Interviewer: The target is a putative acetyltransferase from Lactobacillaceae.

Its sequence is: MNKTDNKQTSHISIRNANIADLTAILNIEKLGFTAEEAGTKLQYIERLKKLKETFLVGVVNNQVVGFIVGPVVQEDRIADWMYEEIREQDIVGGNQMVLTIAVDPTFQGFHIGSQLLDAFYNKAKTQNSKTIALTCLEKNIAFYEKNGYKNMGQSLSNHAGEIWYDLIKKVR

The starting minibinder is: SDELIEYRDKFLKYYDKGYDSGIKALRDMAKKFGVTEEEFEELFEEYKDDPVMLFINIVEKIRQ

The two are predicted to dock like this:
């Protein structure tokens, strides 16, 4: 998936998402996830409203090609309720969760996912978060390990009826 | 599409071998999906120093 041998890594612009990005975000979500995994339009409207500082998009020529989103919480690990509701978001010095990272399938393999992860790390560092935490399927563990995440073993999460692994990266 | 993803993978494979083979793969992709030689040369002139961006912009042209 990741390409590290190219002479030059492609540059994308990364910025905070806004409501105008909703259609692009939903299209990427639909392409990348099963119906059981994918968030709804209403959930993404709420996430755009309530997670403004931790909802980022990657952009090429004004086109959104990927995104990353998640709340800052006091919990150490992803929990299933986090996919369904957004709780208090004035936490400083907590833990950054990644609920979803997605890249348009046509543009996968160009390090866009890694660039989104790096941008999220920098956001977490600026907000004094302790860690970034996520869950992933077994097939994606190697990708996150190459991005500095530690495999913490099988998650308690059963979101979408799947087996997830907890991956955590220290920020501070 | 699946076919476009196959051409993406071919580009990545050939670009790994060298610049010229990567560019050839992109030219073949552009032709396959109806991007004219004139359109390709315009994109190439702008993005020849960044073949990944050239790929992305060819895909944007195809999707128009």

Designer: Every structure and change in binding discussed here is predicted, not measured.

Interviewer: In the first round, what does tyrosine in place of the binder's Arg8 do to binding?

Designer: It greatly weakens predicted binding. Arg8, in helix 1, hydrogen-bonds to the backbone of target Pro105 and Gln108 and rests against target Phe110. Tyrosine probably cannot replace arginine's spread of hydrogen-bond donors, though the variant has no reliable placement to confirm that. The starting design remains the parent sequence.

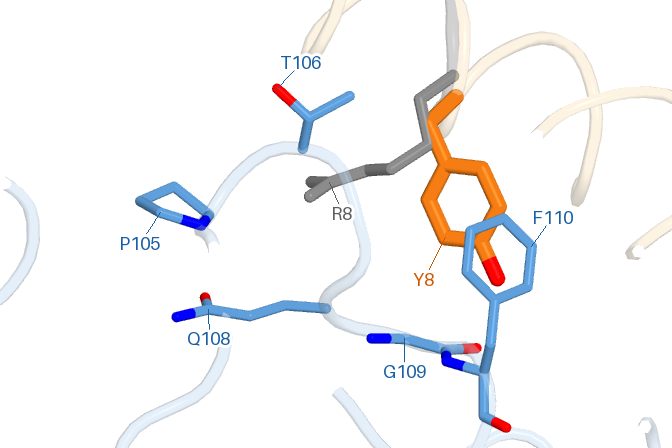
Tyrosine in place of Arg8, laid onto the earlier pose near target Pro105, Gln108 and Phe110, with the old side chain gray, the new one orange and target residues blue. Throughout, dashed lines are the polar contacts of just the one model drawn; the discussion ignores those that don't recur across predictions.

Interviewer: True or false: tyrosine in place of the binder's Val59 strengthens binding.

Designer: False; modelled binding gets weaker, so valine stays. From helix 4, it sits against target Thr106 and Phe107. A large ring may not fit there, but the variant's pose is too uncertain to say.

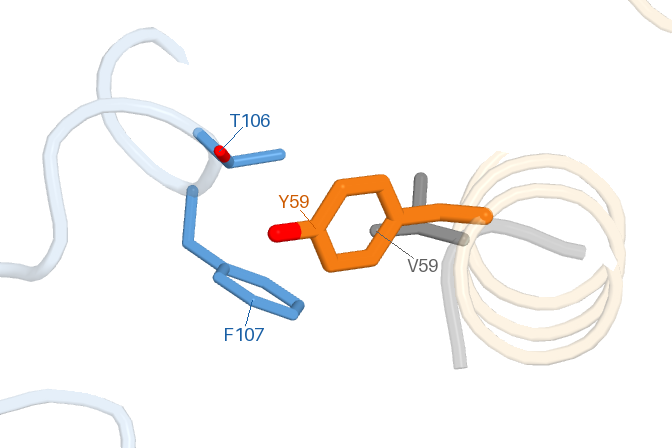
Tyrosine in place of Val59, with target Thr106 and Phe107.

Interviewer: Could methionine in place of the binder's Ile56 boost its hold on the target?

Designer: Yes, it is predicted to boost binding. Isoleucine at this helix 4 position contacts target Val60 and Phe107. Methionine keeps both and adds target Phe110, suggesting that a longer, flexible side chain covers this hydrophobic patch better. Nearby, binder Asp50 gains a hydrogen bond to target His11. The mutation joins the parent sequence.

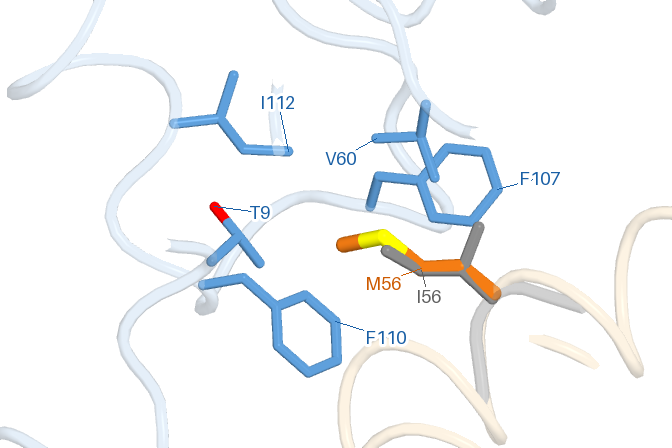
Methionine in place of Ile56, with target Val60, Phe107 and Phe110.

Interviewer: What does tyrosine in place of the binder's Asp50 do to affinity?

Designer: It lowers computed affinity and is dropped. Asp50, in a loop, lies against target His11 and hydrogen-bonds to it, whereas tyrosine only grazes that residue. Losing the short polar link is a plausible cause.

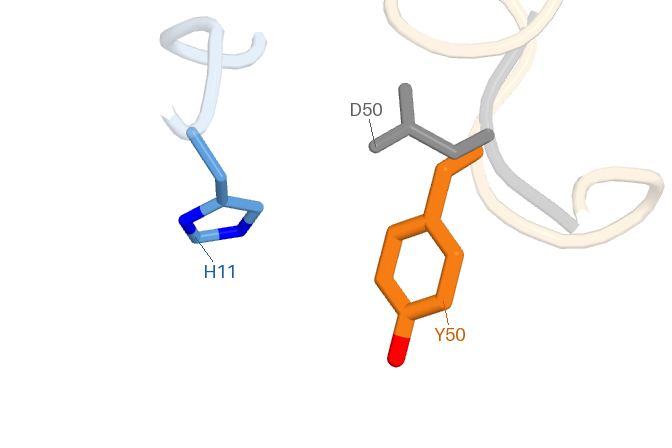
Tyrosine in place of Asp50, with target His11.

Interviewer: Is binding worse or better with serine in place of the binder's Met53?

Designer: Worse, by prediction. Met53 extends from helix 4 to target His11 and Val60. Serine, with little reach or nonpolar surface, makes no lasting contact, which probably explains the decline. Methionine stays.

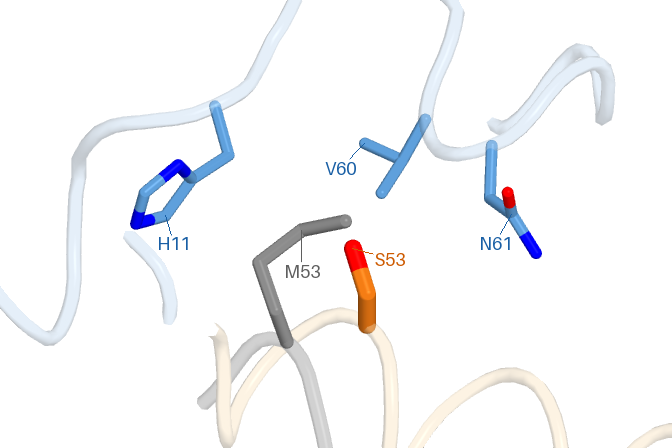
Serine in place of Met53, with target His11, Val60 and Asn61.

Interviewer: What does tyrosine in place of the binder's Arg63 do to binding?

Designer: It sharply weakens modelled binding. Arg63, in helix 4, forms a salt bridge with target Asp104 and a hydrogen bond with target Thr106. Tyrosine merely brushes target Gln63 and Thr106, and binder Asp50 loses its link to target His11. The rigid ring may suit this polar spot poorly. The parent sequence is unchanged.

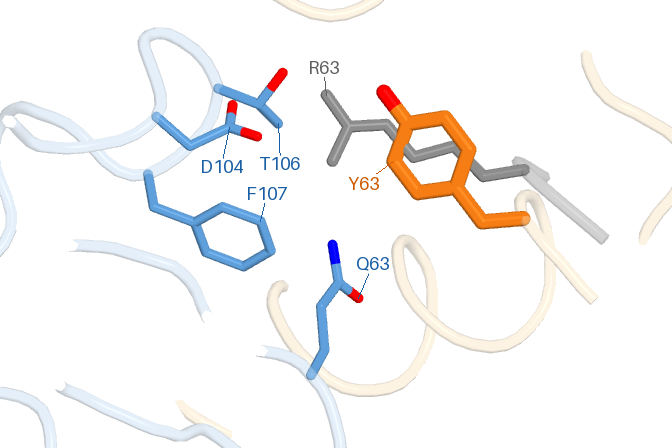
Tyrosine in place of Arg63, with target Gln63, Asp104 and Thr106.

Interviewer: True or false: the binder holds more strongly with alanine in place of Leu12 and asparagine in place of Arg63.

Designer: False; predicted binding gets much weaker, and neither is kept. In the parent sequence, Leu12 in helix 1 touches target Lys7 and Phe110, while Arg63 engages target Asp104 and Thr106. Both replacements are shorter, but the variant cannot be placed with confidence, and this round cannot divide the blame.

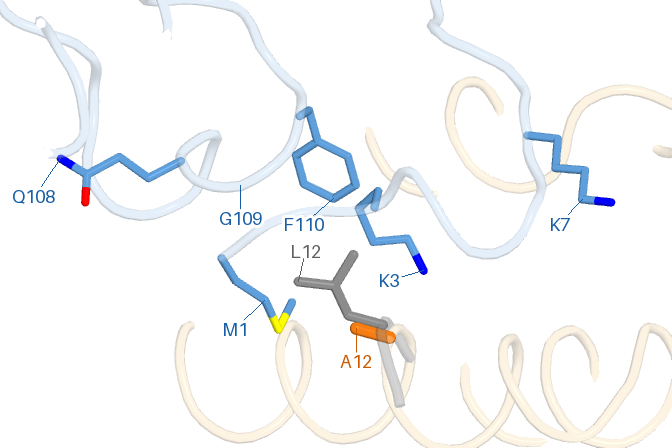
Alanine in place of Leu12, with target Lys7, Gln108 and Phe110.

Interviewer: Could threonine in place of the binder's Asp50 boost binding?

Designer: No, it is expected to reduce binding, so aspartate stays. The hydrogen bond to target His11 disappears and threonine finds no stable partner. With tyrosine also losing ground, a hydroxyl seems a poor substitute for the carboxylate here.

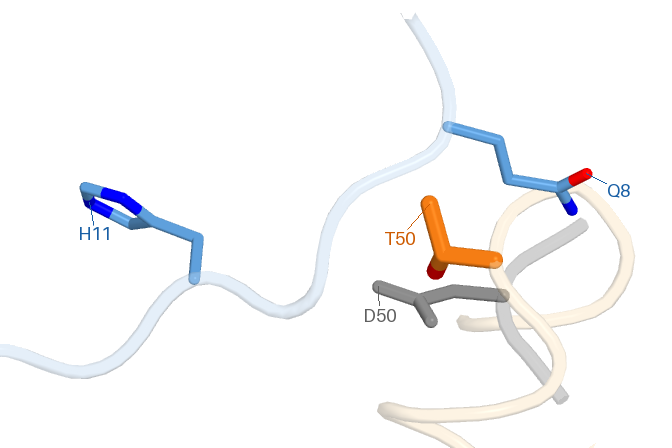
Threonine in place of Asp50, with target Gln8 and His11.

Interviewer: What do histidine in place of Tyr15 and aspartate in place of Met53 do to the binder's affinity?

Designer: Together they lower predicted affinity and are set aside. Tyr15, in helix 1, touches target Asn6, while histidine has no consistent contact. Aspartate keeps Met53's contact with target His11 but loses target Val60. Either mutation could be responsible.

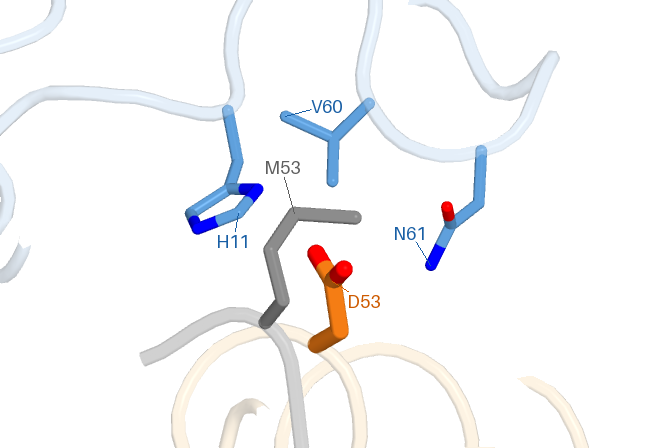
Aspartate in place of Met53, with target His11, Val60 and Asn61.

Interviewer: Is binding worse or better with valine in place of the binder's Glu60?

Designer: Far better, by prediction. Glu60, in helix 4, hydrogen-bonds to target Asn61 and lies against target Gln63. Valine gives up the hydrogen bond, keeps the Gln63 contact and meets the target's own Val60. A compact hydrophobic group probably suits that neighbor better than a charge does. Elsewhere, binder Ile5 reaches target Pro105, and binder Asp50 switches from target His11 to Ser10. This becomes the parent sequence.

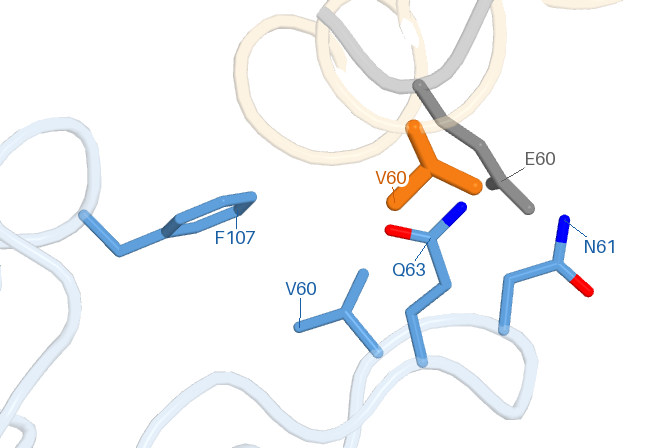
Valine in place of Glu60, with target Val60, Asn61 and Gln63.

Interviewer: What does asparagine in place of the binder's Arg63 do on its own?

Designer: Nothing notable; computed binding holds steady, and arginine stays. The links to target Asp104 and Thr106 give way to a hydrogen bond and packing with target Gln63, which may compensate. That casts suspicion on alanine at binder position 12 in the earlier pair, although the parent sequence has since changed.

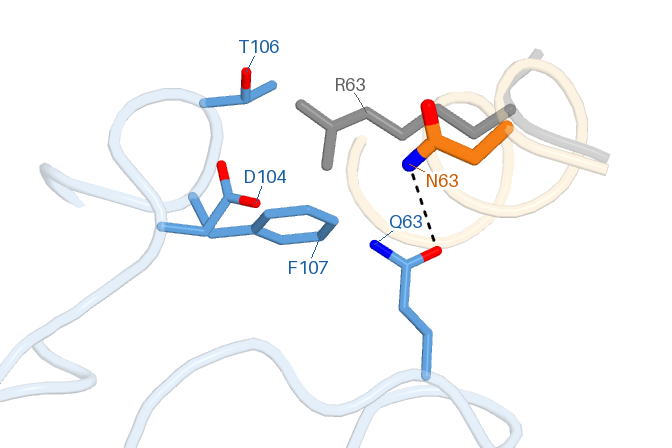
Asparagine in place of Arg63, with target Gln63, Asp104 and Thr106.

Interviewer: True or false: the binder holds more strongly with asparagine in place of Val52 and glutamine in place of Asn57.

Designer: True, predicted binding improves. Both sit in helix 4. Val52 contacts target Ser10 and Phe110, and asparagine retains only Phe110. Position 57 just skims target Val60 and Asn61, before and after. The benefit may be indirect: binder Phe11 regains contact with target Phe110, and binder Met53 settles against target Ser10, hydrogen-bonding through its own backbone. Neither mutation can be credited alone, and both enter the parent sequence.

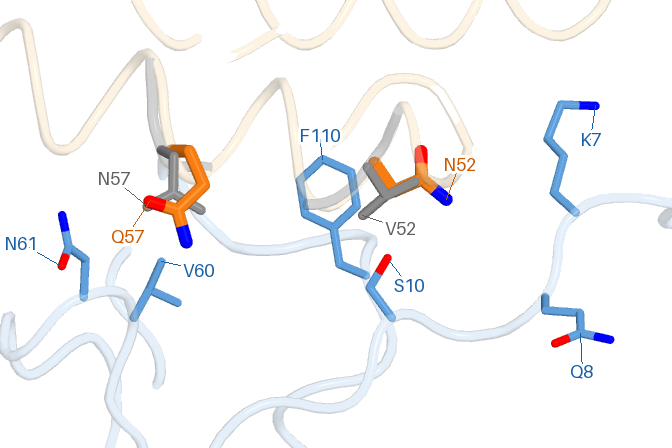
Asparagine in place of Val52 and glutamine in place of Asn57, with target Ser10, Val60, Asn61 and Phe110.

Interviewer: Could aspartate in place of the binder's Met53, now by itself, boost binding?

Designer: No, it is predicted to reduce binding. Aspartate trades methionine's contacts with target Ser10 for hydrogen bonds and packing with target His11. Meanwhile, binder Asp50, Phe55 and Met56 lose contacts with target Ser10, Thr106 and Phe110, respectively. The new hydrogen bonds apparently do not repay those losses. As with serine, a short polar side chain falls behind, so methionine stays.

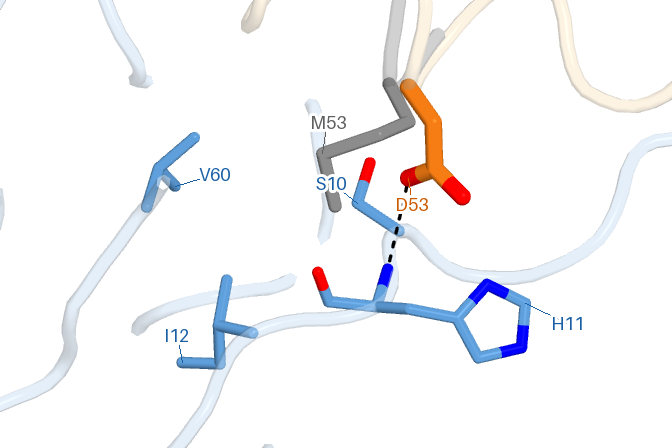
Aspartate in place of Met53, with target Ser10, His11, Ile12 and Val60.

Interviewer: In this newer parent sequence, what does asparagine in place of Arg63 do to affinity?

Designer: Nothing meaningful; modelled affinity holds steady. Asparagine again exchanges the links to target Asp104 and Thr106 for a hydrogen bond to target Gln63. Arginine is retained, but its salt bridge looks dispensable here, so tyrosine's earlier penalty may owe more to shape than to lost charge.

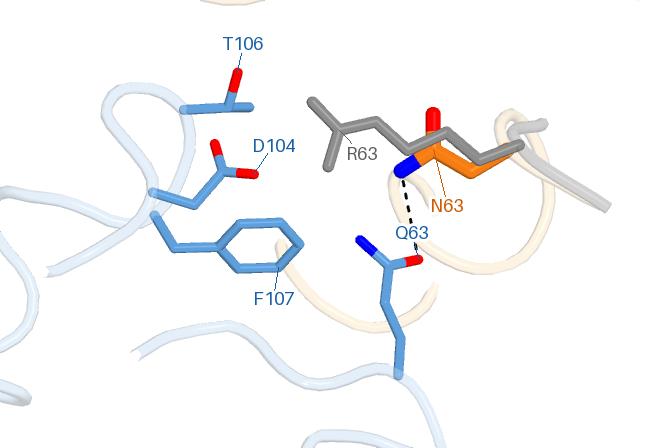
Asparagine in place of Arg63, with target Gln63, Asp104, Thr106 and Phe107.

Interviewer: Is binding worse or better with valine in place of the binder's Tyr15?

Designer: Neither; predicted binding is about the same. Tyrosine now touches target Lys7, while valine touches target Asn6. This stretch near the target's N-terminus seems not to need an aromatic partner. The parent sequence keeps tyrosine.

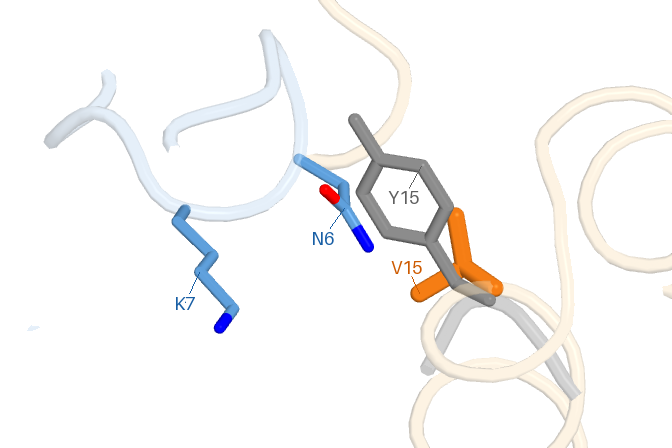
Valine in place of Tyr15, with target Asn6 and Lys7.

Interviewer: What does isoleucine in place of the binder's Gln57 do to binding?

Designer: Very little; computed binding stays level, and glutamine remains. Isoleucine nestles against target Val60 and Asn61, which glutamine hardly reaches, while binder Val60 trades target Asn61 for Phe107. The contacts do not explain why closer packing brings no gain.

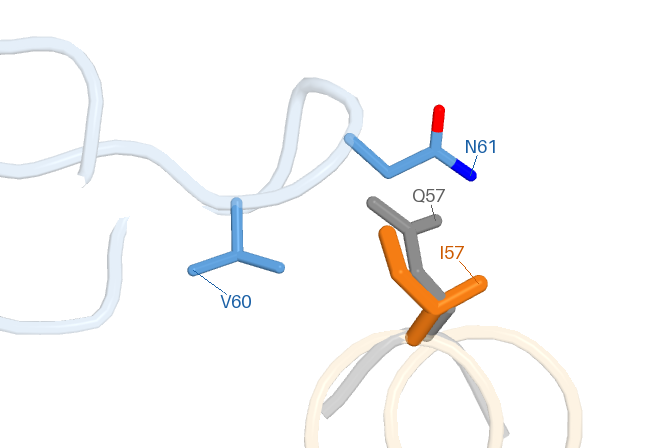
Isoleucine in place of Gln57, with target Val60 and Asn61.

Interviewer: True or false: phenylalanine in place of the binder's Arg8 strengthens binding.

Designer: False; predicted binding gets far weaker, so arginine stays. Phenylalanine still contacts target Phe110 but cannot hydrogen-bond to the backbone of target Pro105 and Gln108. Binder Phe11 and Leu12 also lose target Phe110. Since both aromatic replacements fare badly, arginine's hydrogen bonds probably anchor helix 1.

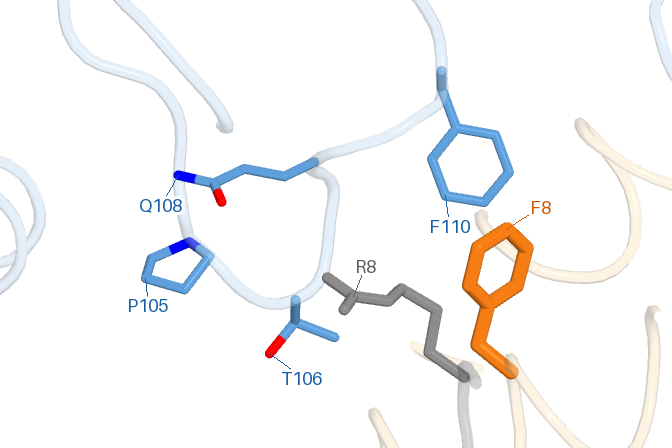
Phenylalanine in place of Arg8, with target Pro105, Gln108 and Phe110.

Interviewer: Which design comes out best overall?

Designer: The one carrying methionine in place of Ile56, valine in place of Glu60, asparagine in place of Val52 and glutamine in place of Asn57. Its predicted binding is far better than the starting design's, and its interface is modelled with confidence.

Its sequence is: SDELIEYRDKFLKYYDKGYDSGIKALRDMAKKFGVTEEEFEELFEEYKDDPNMLFMQIVVKIRQ

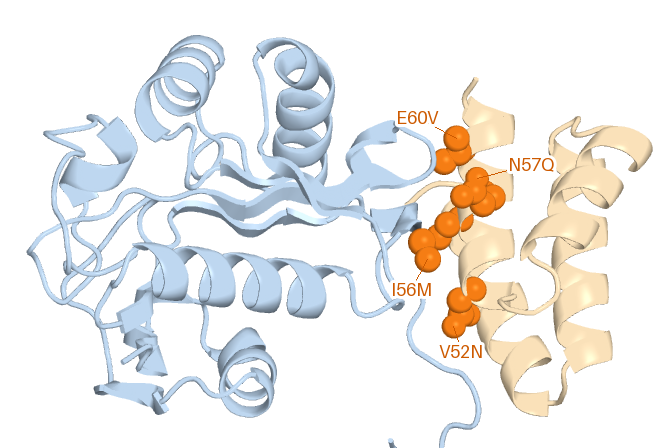
The whole final complex, with the target pale blue, the binder pale orange and the side chains that differ from the start as orange spheres.

Interviewer: What does this target want from a binder?

Designer: The predictions favor hydrophobic cover over target Val60, Phe107 and Phe110, bordered by well-placed hydrogen bonds. On binder helix 1, that means Arg8 reaching the target backbone, with Phe11 and Leu12 beside target Phe110. On binder helix 4, they favor flexible methionines at 53 and 56 and compact valines at 59 and 60, with Asn52 and Gln57 supported only as a pair. In the binder's loop, they favor Asp50 facing target Ser10 or His11.

Some binder positions allow choice: tyrosine or valine at 15, glutamine or isoleucine at 57, and arginine or asparagine at 63. The predictions argue against aromatic rings at 8, tyrosine at 59 or 63, tyrosine or threonine at 50, short polar side chains at 53, and glutamate at 60.